# An antibody Fv against a Stenotrophomonas zinc-finger protein

The target, a transcription factor zinc-finger domain-containing protein from Stenotrophomonas (possibly one domain of it): MHPPNAFRIHAIQPLLARNGAIVRLDQLRSTCKSCGLRSSMTQDEGIKTSPLGTTLTCPACGATGLMDEVEIWHHWLEQCRRERMLALFDPAPDEPLEPDGPE

The starting antibody Fv: VH: DVQLVESGGGLVQPGGSRKLSCSASGFTFSSYEMHWVRQAPEKGLEWVAYINFDGSYKYYADTVKGRFTISRDDPKNTLFLQMTSLRSEDTAMYYCVRSDVYPDSPWDYFWGQGTTLTVSS VL: DIVMTQATSSVPVTPGESVSISCRSSKSVLLSNDIYLLYWFLQRPGQSPQLLIYRASNRASGVPDRFSGSGSGTAFTLTISRLEAEDVGVYYCMQDLLPPFTFGAGTKLELK

Backbone model:
């Protein structure tokens, strides 16, 4: 695995084969750690797929990162879990969110 | 060549604390999710805790939430379980378990040999 | 929580026979497409568990082809054809789609 890449990942959308293997990364929403840009990258607009892996390039500052298939799948799996967990915790219409404390 | 070796078990009194360790070798530790799974004497398997490959997500069974903390030290290839406020029902064999989440991997789950924790007066 | 139910706790068996073990989940364990995060483990007497089947139907490395997994939705089956004496032990199903991750109670195969 590469060191922590140049991007903080917020959302990821891979294209999967039937068996779940990564065909390619279609979209990545991230924050560039070098310059702080929040972007939604797509193929040929920040994402390049090659036999060597998936290269990410910040459109503002040119910082690069590399993701392999396992990293993409892992982020995808955790995103799927998180989304399902949030759906389970969605409050009923009558349950108020806990307010900010009195301070 | 893959090996997971748990340690740190033994006898502890109720209310006590203990830190279990799992030493990993034969694979790239930082690429894998890790779990602790326990088995009380003559009982079935109970999942205890999970940590993802970079430590950004941790999950715990309700029975241990607030008392147990999973952590990893990737430079040292070591998984930990910090246990506090131990109870007699925590008596079990504790297994370190590696999971590989990628679909084409032939080794999705690999188990260590376990370390026994006994919580007794 | 996703409850994993193995309705049969023990099955007396004879080498050579075919045996099926059932597992039912209280909710779907489907991640995406046909990827079910459903696993089967065998724990032989005195040993740690070993993986037999991952993602419902895929044999783990080194597992003999007499072991097969099937099922979809919430109902899954492990089938052992031409059972051997070394196949005795406790079989567990498990899901890792939603925390808390959960095991079935186990199904013990014992020689008759």
């Amino acid at each position: 695995m590469h060191p922590p890449n140049a991007f903080r990942i917020h959302a990821i959308q891979p294209l999967l084969a039937r068996n779940g293997a990564i065909v390619r990364l279609d979209q990545l929403r991230s924050t560039c750690k070098s310059c702080g840009l929040r972007s939604s990258m797509t193929q040929d607009e920040g994402i390049k797929t090659s036999p060597l892996g998936t290269t990410l390039t910040c459109p503002a500052c040119g910082a690069t990162g590399l993701m392999d298939e396992v990293e993409i799948w892992h982020h995808w799996l955790e995103q799927c879990r998180r989304e399902r967990m949030l759906a389970l915790f969605d409050p009923a219409p009558d349950e108020p969110l806990e307010p900010d404390g009195p301070e | 060549d893959v090996q997971l070796v748990e340690s740190g078990g033994g006898l502890v009194q109720p209310g006590g604390s203990r830190k279990l360790s799992c030493s990993a070798s034969g694979f790239t530790f930082s690429s894998y999710e890790m779990h602790w799974v326990r088995q009380a004497p003559e009982k079935g398997l109970e999942w205890v805790a999970y940590i993802n490959f970079d430590g950004s997500y941790k999950y715990y069974a309700d029975t241990v939430k607030g008392r147990f903390t999973i952590s990893r030290d990737d430079p040292k290839n070591t998984l930990f379980l910090q246990m506090t406020s131990l109870r007699s029902e925590d008596t079990a064999m504790y297994y370190c378990v590696r999971s590989d989440v990628y679909p084409d991997s032939p080794w999705d789950y690999f188990w260590g040999q376990g370390t026994t924790l006994t919580v007794s007066s | 929580d996703i409850v994993m139910t193995q309705a049969t706790s023990s099955v007396p068996v004879t080498p050579g026979e075919s045996v099926s073990i059932s597992c039912r989940s209280s909710k779907s364990v489907l991640l995406s497409n046909d990827i079910y995060l459903l696993y089967w483990f065998l724990q032989r007497p005195g040993q740690s568990p070993q993986l037999l089947i991952y993602r419902a139907s895929n044999r783990a490395s080194g597992v003999p082809d007499r072991f097969s997994g099937s099922g979809s939705g919430t109902a899954f089956t492990l089938t052992i054809s031409r059972l051997e004496a070394e196949d005795v032990g406790v079989y567990y199903c498990m899901q890792d789609l939603l925390p808390p991750f959960t095991f079935g109670a186990g199904t013990k195969l014992e020689l008759k």

The site combines a helical stretch, E69 to L88, with a loop around R18 to I22 and the target's N-terminus. Antibody residues carry H: for heavy chain or L: for light, numbered sequentially along each chain. Residues without a prefix are the target's.

All structures and effects on binding here are a model's predictions, not measurements. Each candidate adds mutations to the incumbent, the best design so far, and is compared with it.

## Along the helical face

The first candidate has Y to I at position H:50 and V to T at H:101. The tyrosine hydrogen-bonds to E78 and R81, and the valine lies against W73 and L77. The predicted call: binding is greatly reduced. The model finds no reliable way to seat the antibody. Losing the tyrosine's hydroxyl or putting a polar group on a hydrophobic patch could each be responsible.

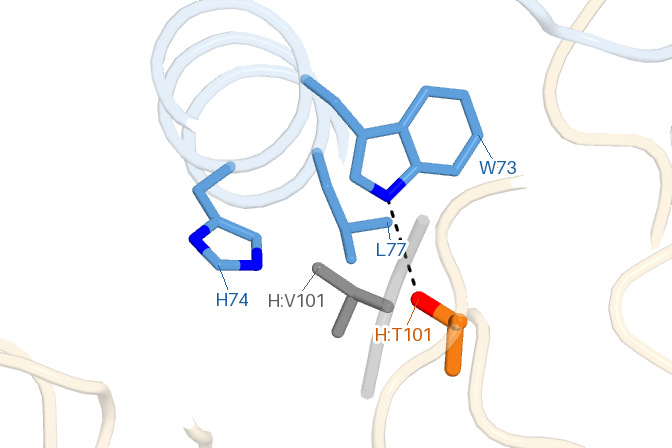
V to T at H:101 near W73, H74 and L77, with the old side chain gray, the new one orange and target residues blue. Only one of the repeated predictions is pictured each time, with dashes for its possible hydrogen bonds; the description keeps to bonds found in a majority of the models.

Next come F to Y at H:53, which touches M1 and H74, and N to G at L:33, which hydrogen-bonds to the backbone of A17. Placed in the incumbent, they leave predicted binding about where it was. The tyrosine keeps H74, the glycine makes no lasting contact, and L:R55 picks up the backbone of N19, perhaps in compensation. Neither mutation is kept.

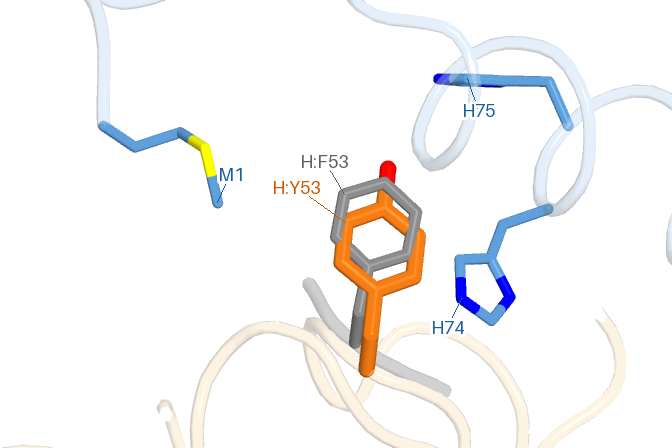
F to Y at H:53, with M1, H74 and H75.

Y to Q at H:57 replaces a ring resting on E78, while P to Y at L:99 replaces a proline against M85. The computed result is much weaker binding, with no trustworthy arrangement of the complex. Removing an aromatic surface may hurt, as may swapping a compact, loop-shaping proline for a bulky residue.

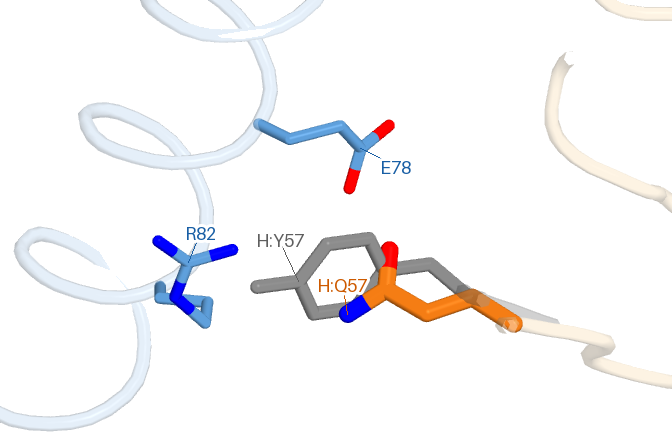
Y to Q at H:57, with E78 and R82.

Now consider I to L at L:35, which sits on N19 and G20, and L to I at L:98, which sits on R84. Predicted binding improves. L:L35 moves onto W73, L:I98 retains R84, and R81 gains a salt bridge from L:D96 and contact with L:P99, though it loses a hydrogen bond to L:L97. Both swaps change only branching, so a better shape fit seems likely. The pair enters the incumbent.

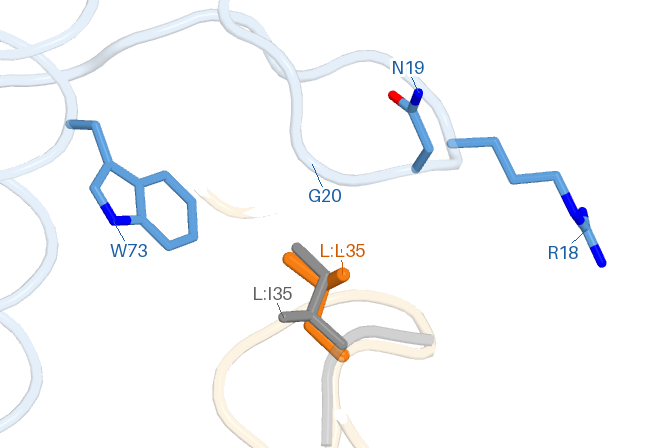
I to L at L:35, with R18, N19, G20 and W73.

## Where the target's loop meets W73

H:Y102 touches A21, I22, E69 and W73, and hydrogen-bonds to E69 and the I22 backbone. This candidate has Y to T at H:102, plus L to F at L:97, a residue against R84. I'd call it a predicted loser. The phenylalanine spreads over L77, C80, R81 and R84, but the threonine reaches only V70 and W73. The lost reach may outweigh the added packing, though the two effects aren't separated.

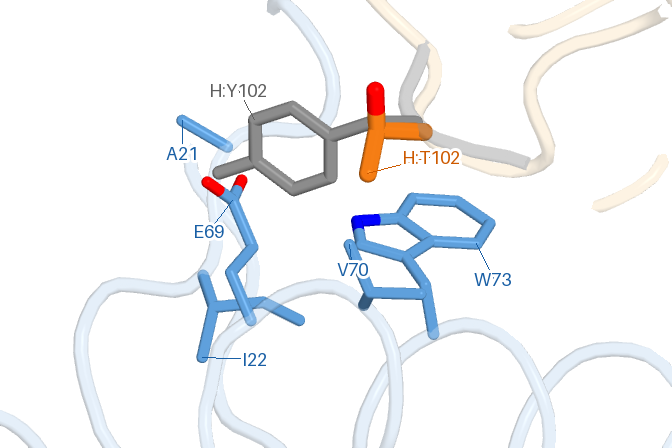
Y to T at H:102, with A21, I22, E69, V70 and W73.

N to G at L:33 returns alone, where the asparagine now only grazes L16 and A17. Applied to the incumbent, it is roughly neutral in the model and is not kept. Glycine makes no stable contact, so the asparagine presumably contributes little.

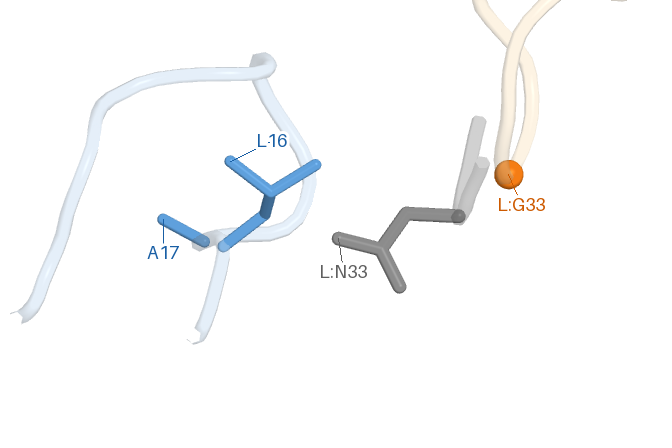
N to G at L:33, with L16 and A17.

D to L at H:104 replaces an aspartate hydrogen-bonded to N19. The predicted call: little changes. Leucine settles against A21, apparently trading a polar contact for a nonpolar one of similar worth. The incumbent stays.

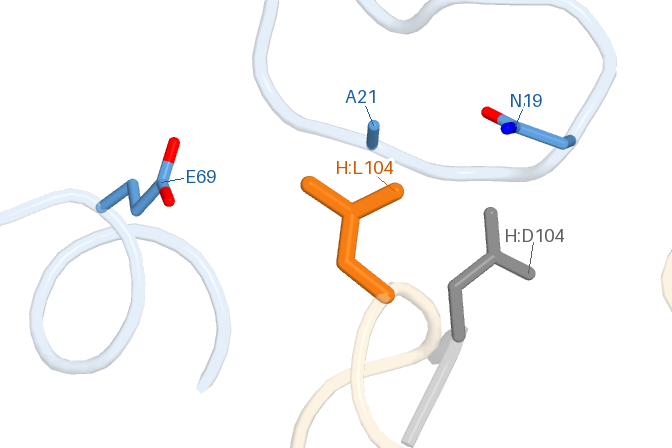
D to L at H:104, with N19, A21 and E69.

Y to D at H:102 replaces the ring that spans I22, E69 and W73. This shifts predicted binding unfavorably. The tyrosine's packing and hydrogen bonds vanish, as does the salt bridge from H:E33 to R81. Aspartate also puts a negative charge beside E69, which probably adds repulsion.

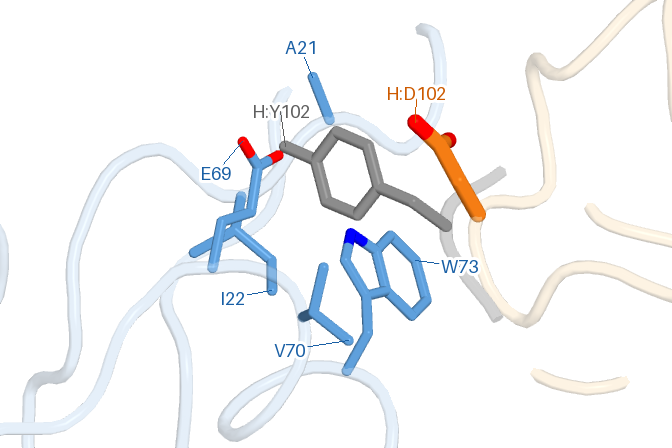
Y to D at H:102, with A21, I22, E69, V70 and W73.

Y to L at H:102 exchanges the same tyrosine, with its bonds to I22 and E69, for an aliphatic side chain. Computed binding is weaker. Leucine touches E69, V70 and W73 but misses the target's loop, and H:E33 lets go of H74 and R81. Hydrophobicity alone seems insufficient without tyrosine's length and hydroxyl.

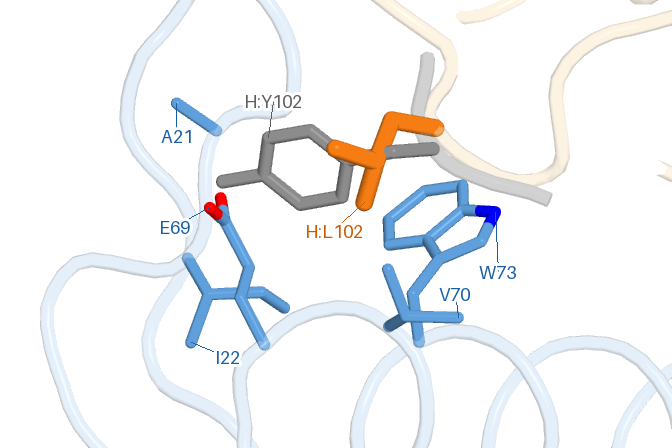
Y to L at H:102, with A21, I22, E69, V70 and W73.

## H74 and the flanking loops

Three mutations arrive together: N to S at H:52, S to P at H:105 and N to G at L:33. The asparagines only brush E78 and L16/A17, respectively, and the serine has no regular contact. Predicted binding improves, and all three are carried forward.

The new side chains hardly touch the target, but the antibody repositions. H:Y57 gains H74, H:Y59 packs against E78, and acidic H:E33 leaves both H74 and the like-charged E78. Altered loop shape is a plausible cause. The glycine was neutral alone, which points toward the heavy-chain changes without singling out either.

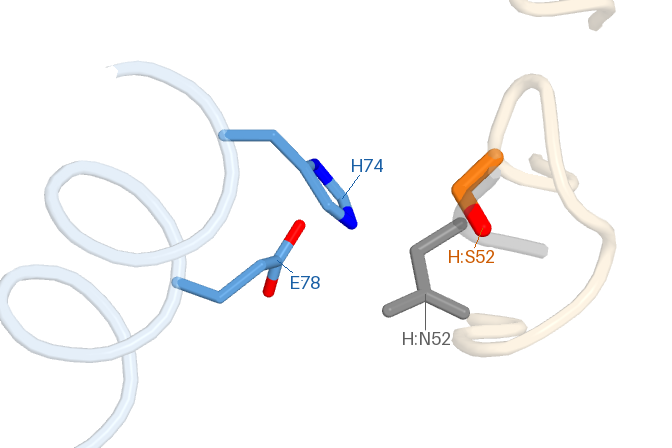
N to S at H:52, with H74 and E78.

The next candidate combines F to Y at H:53, still against H74, with D to L at H:104, where the aspartate now lacks a stable partner. I'd call this a predicted winner, and it becomes the incumbent. Tyrosine holds H74 and leucine adds A21, although H:Y102 loses its hydrogen bond to E69. Both mutations appeared in neutral candidates earlier. Context may explain the difference, since leucine now gains its packing without giving up a bond to N19.

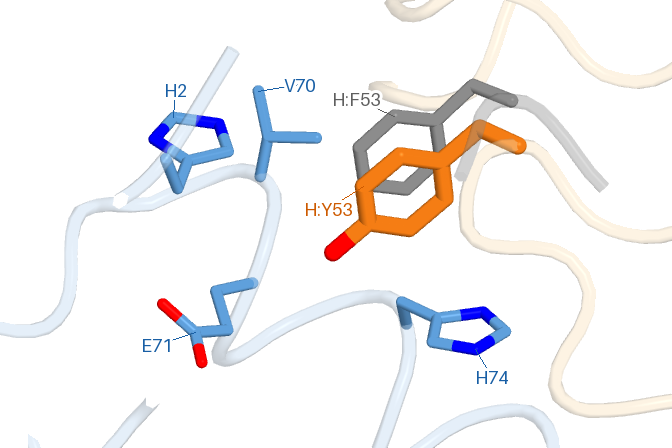
F to Y at H:53, with H2, V70, E71 and H74.

L to Y at L:30 changes a residue whose backbone hydrogen-bonds to R84. Applied to the incumbent, it favors binding in the model and is kept. The backbone bond persists, while L:G33 and L:D34 gain backbone hydrogen bonds with R18. The tyrosine side chain makes no contact itself, so it may act by reshaping CDR-L1.

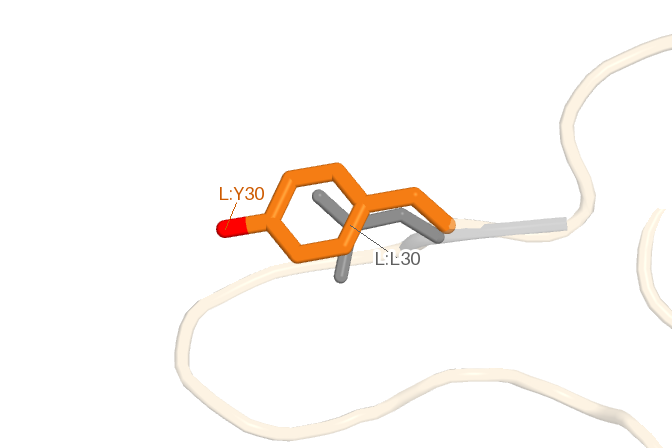
L to Y at L:30, with no target residue near enough to show.

Y to S at H:102 replaces a ring now touching I22, E69, V70 and W73 and still bonded to the I22 backbone. The predicted call: binding is reduced. Serine only skims W73. Like threonine, it has a hydroxyl but is presumably too short to deliver it to I22.

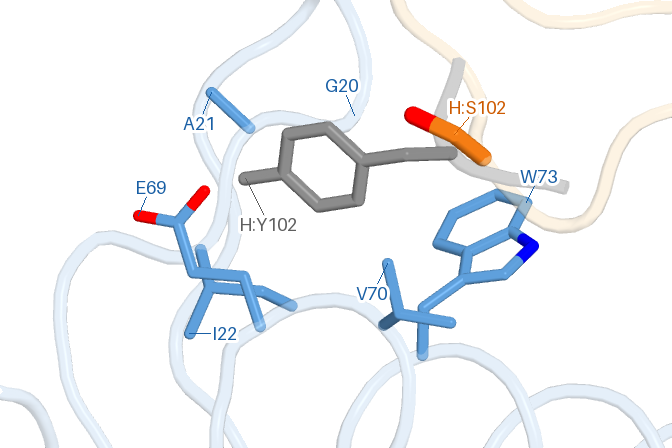
Y to S at H:102, with G20, A21, I22, E69, V70 and W73.

Y to A at H:53 removes a ring lying against the target histidines H2 and H74. Predicted binding shifts unfavorably. Alanine holds neither, and small gains elsewhere don't compensate. With phenylalanine and tyrosine both workable here, the aromatic surface looks like what matters.

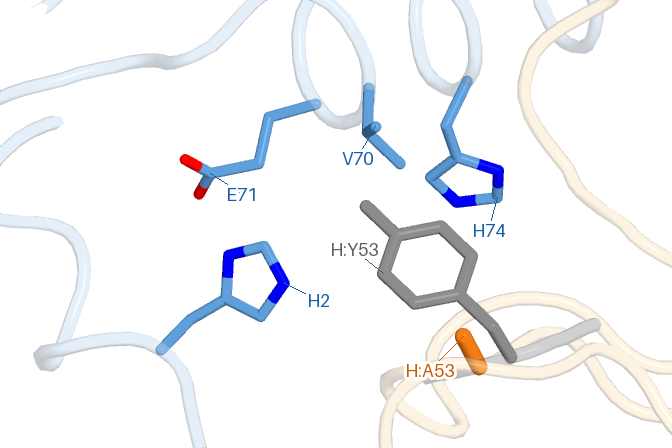
Y to A at H:53, with H2, V70, E71 and H74.

## The rim of the site

Y to H at H:57, which covers H74 and E78, comes with S to R at L:32, which touches W76. Computed binding is weaker. Histidine keeps only E78, and arginine reaches L16 as well as W76. The antibody shifts, and H:V101 loses its hold on V70 and W73. Either the smaller ring or the long, charged arginine could be unsettling the fit.

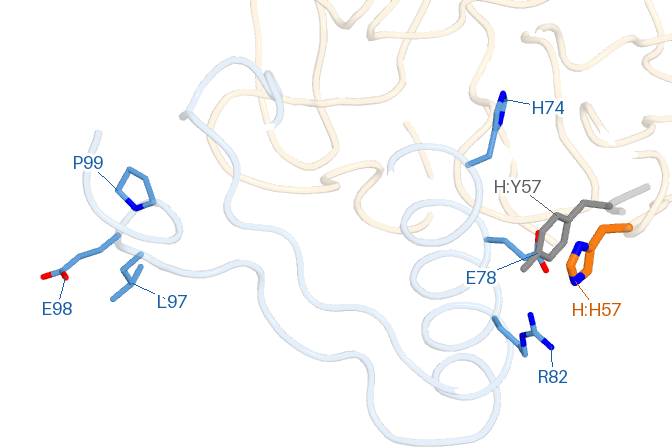
Y to H at H:57, with target residues including H74, E78 and R82.

L to S at H:104 and I to V at L:98 shrink residues that touch A21 and R84/L88, respectively. Predicted binding worsens. Serine loses A21, valine keeps R84 but not L88, and the complex rearranges, loosening CDR-H3 from V70 and G20. Lost nonpolar surface is the likely cause, with the blame undivided.

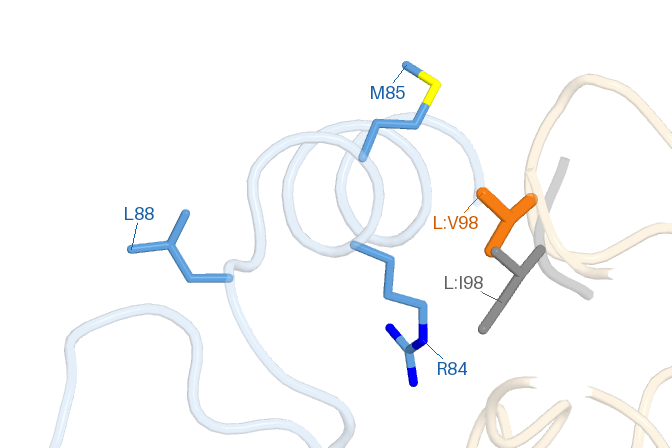
I to V at L:98, with R84, M85 and L88.

S to R at H:56 replaces a serine that just grazes H74, G101 and P102. I'd call it about neutral for predicted binding. Arginine hydrogen-bonds to H75, while L:L35 slips off G20. A polar bond at the rim may be worth little when water can substitute, and the incumbent stays.

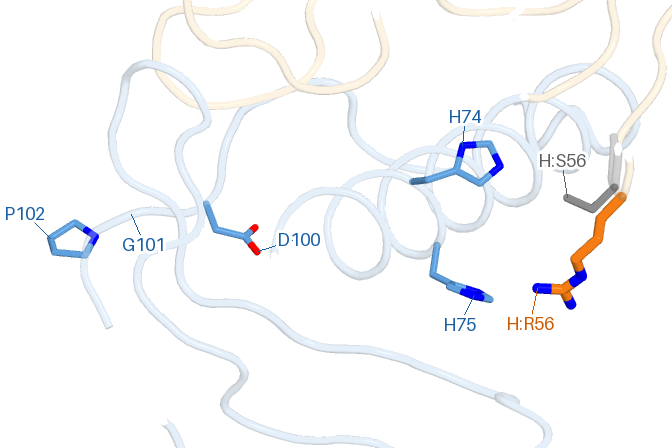
S to R at H:56, with H74, H75, D100, G101 and P102.

## What this target wants

The best design carries H:S52, H:Y53, H:L104, H:P105, L:Y30, L:G33, L:L35 and L:I98. It is predicted to bind far better than the start, with a confidently modelled interface.

Its sequence: VH: DVQLVESGGGLVQPGGSRKLSCSASGFTFSSYEMHWVRQAPEKGLEWVAYISYDGSYKYYADTVKGRFTISRDDPKNTLFLQMTSLRSEDTAMYYCVRSDVYPLPPWDYFWGQGTTLTVSS VL: DIVMTQATSSVPVTPGESVSISCRSSKSVYLSGDLYLLYWFLQRPGQSPQLLIYRASNRASGVPDRFSGSGSGTAFTLTISRLEAEDVGVYYCMQDLIPPFTFGAGTKLELK

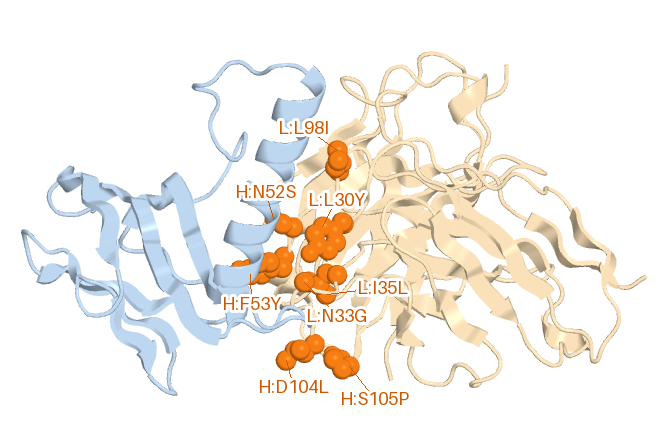
The final complex, with the target pale blue, the binder pale orange and side chains changed from the start as orange spheres.

The predictions most clearly favor tyrosine at H:102, bridging the I22 backbone and the surface of E69, V70 and W73. They also favor an aromatic ring at H:53 against H2 and H74. Nonpolar H:V101, H:P103, L:L31 and L:L35 surround W73, while H:Y57 and H:Y59 cover E78. With evidence only from combined mutations, leucine looks suited to H:104 against A21, and isoleucine to L:98 against R84 and L88.

The target's arginines R18, R81 and R84 are met largely by light-chain backbone hydrogen bonds, plus a salt bridge from L:D34 to R18. That may be why the model favors loop changes that touch little themselves, such as tyrosine at L:30.

The predictions argue against short or aliphatic residues at H:102, a negative charge there beside E69, and stripping the ring from H:53. The steepest predicted losses come from changing H:Y50 with H:V101 and H:Y57 with L:P99, so those residues are safest left in place.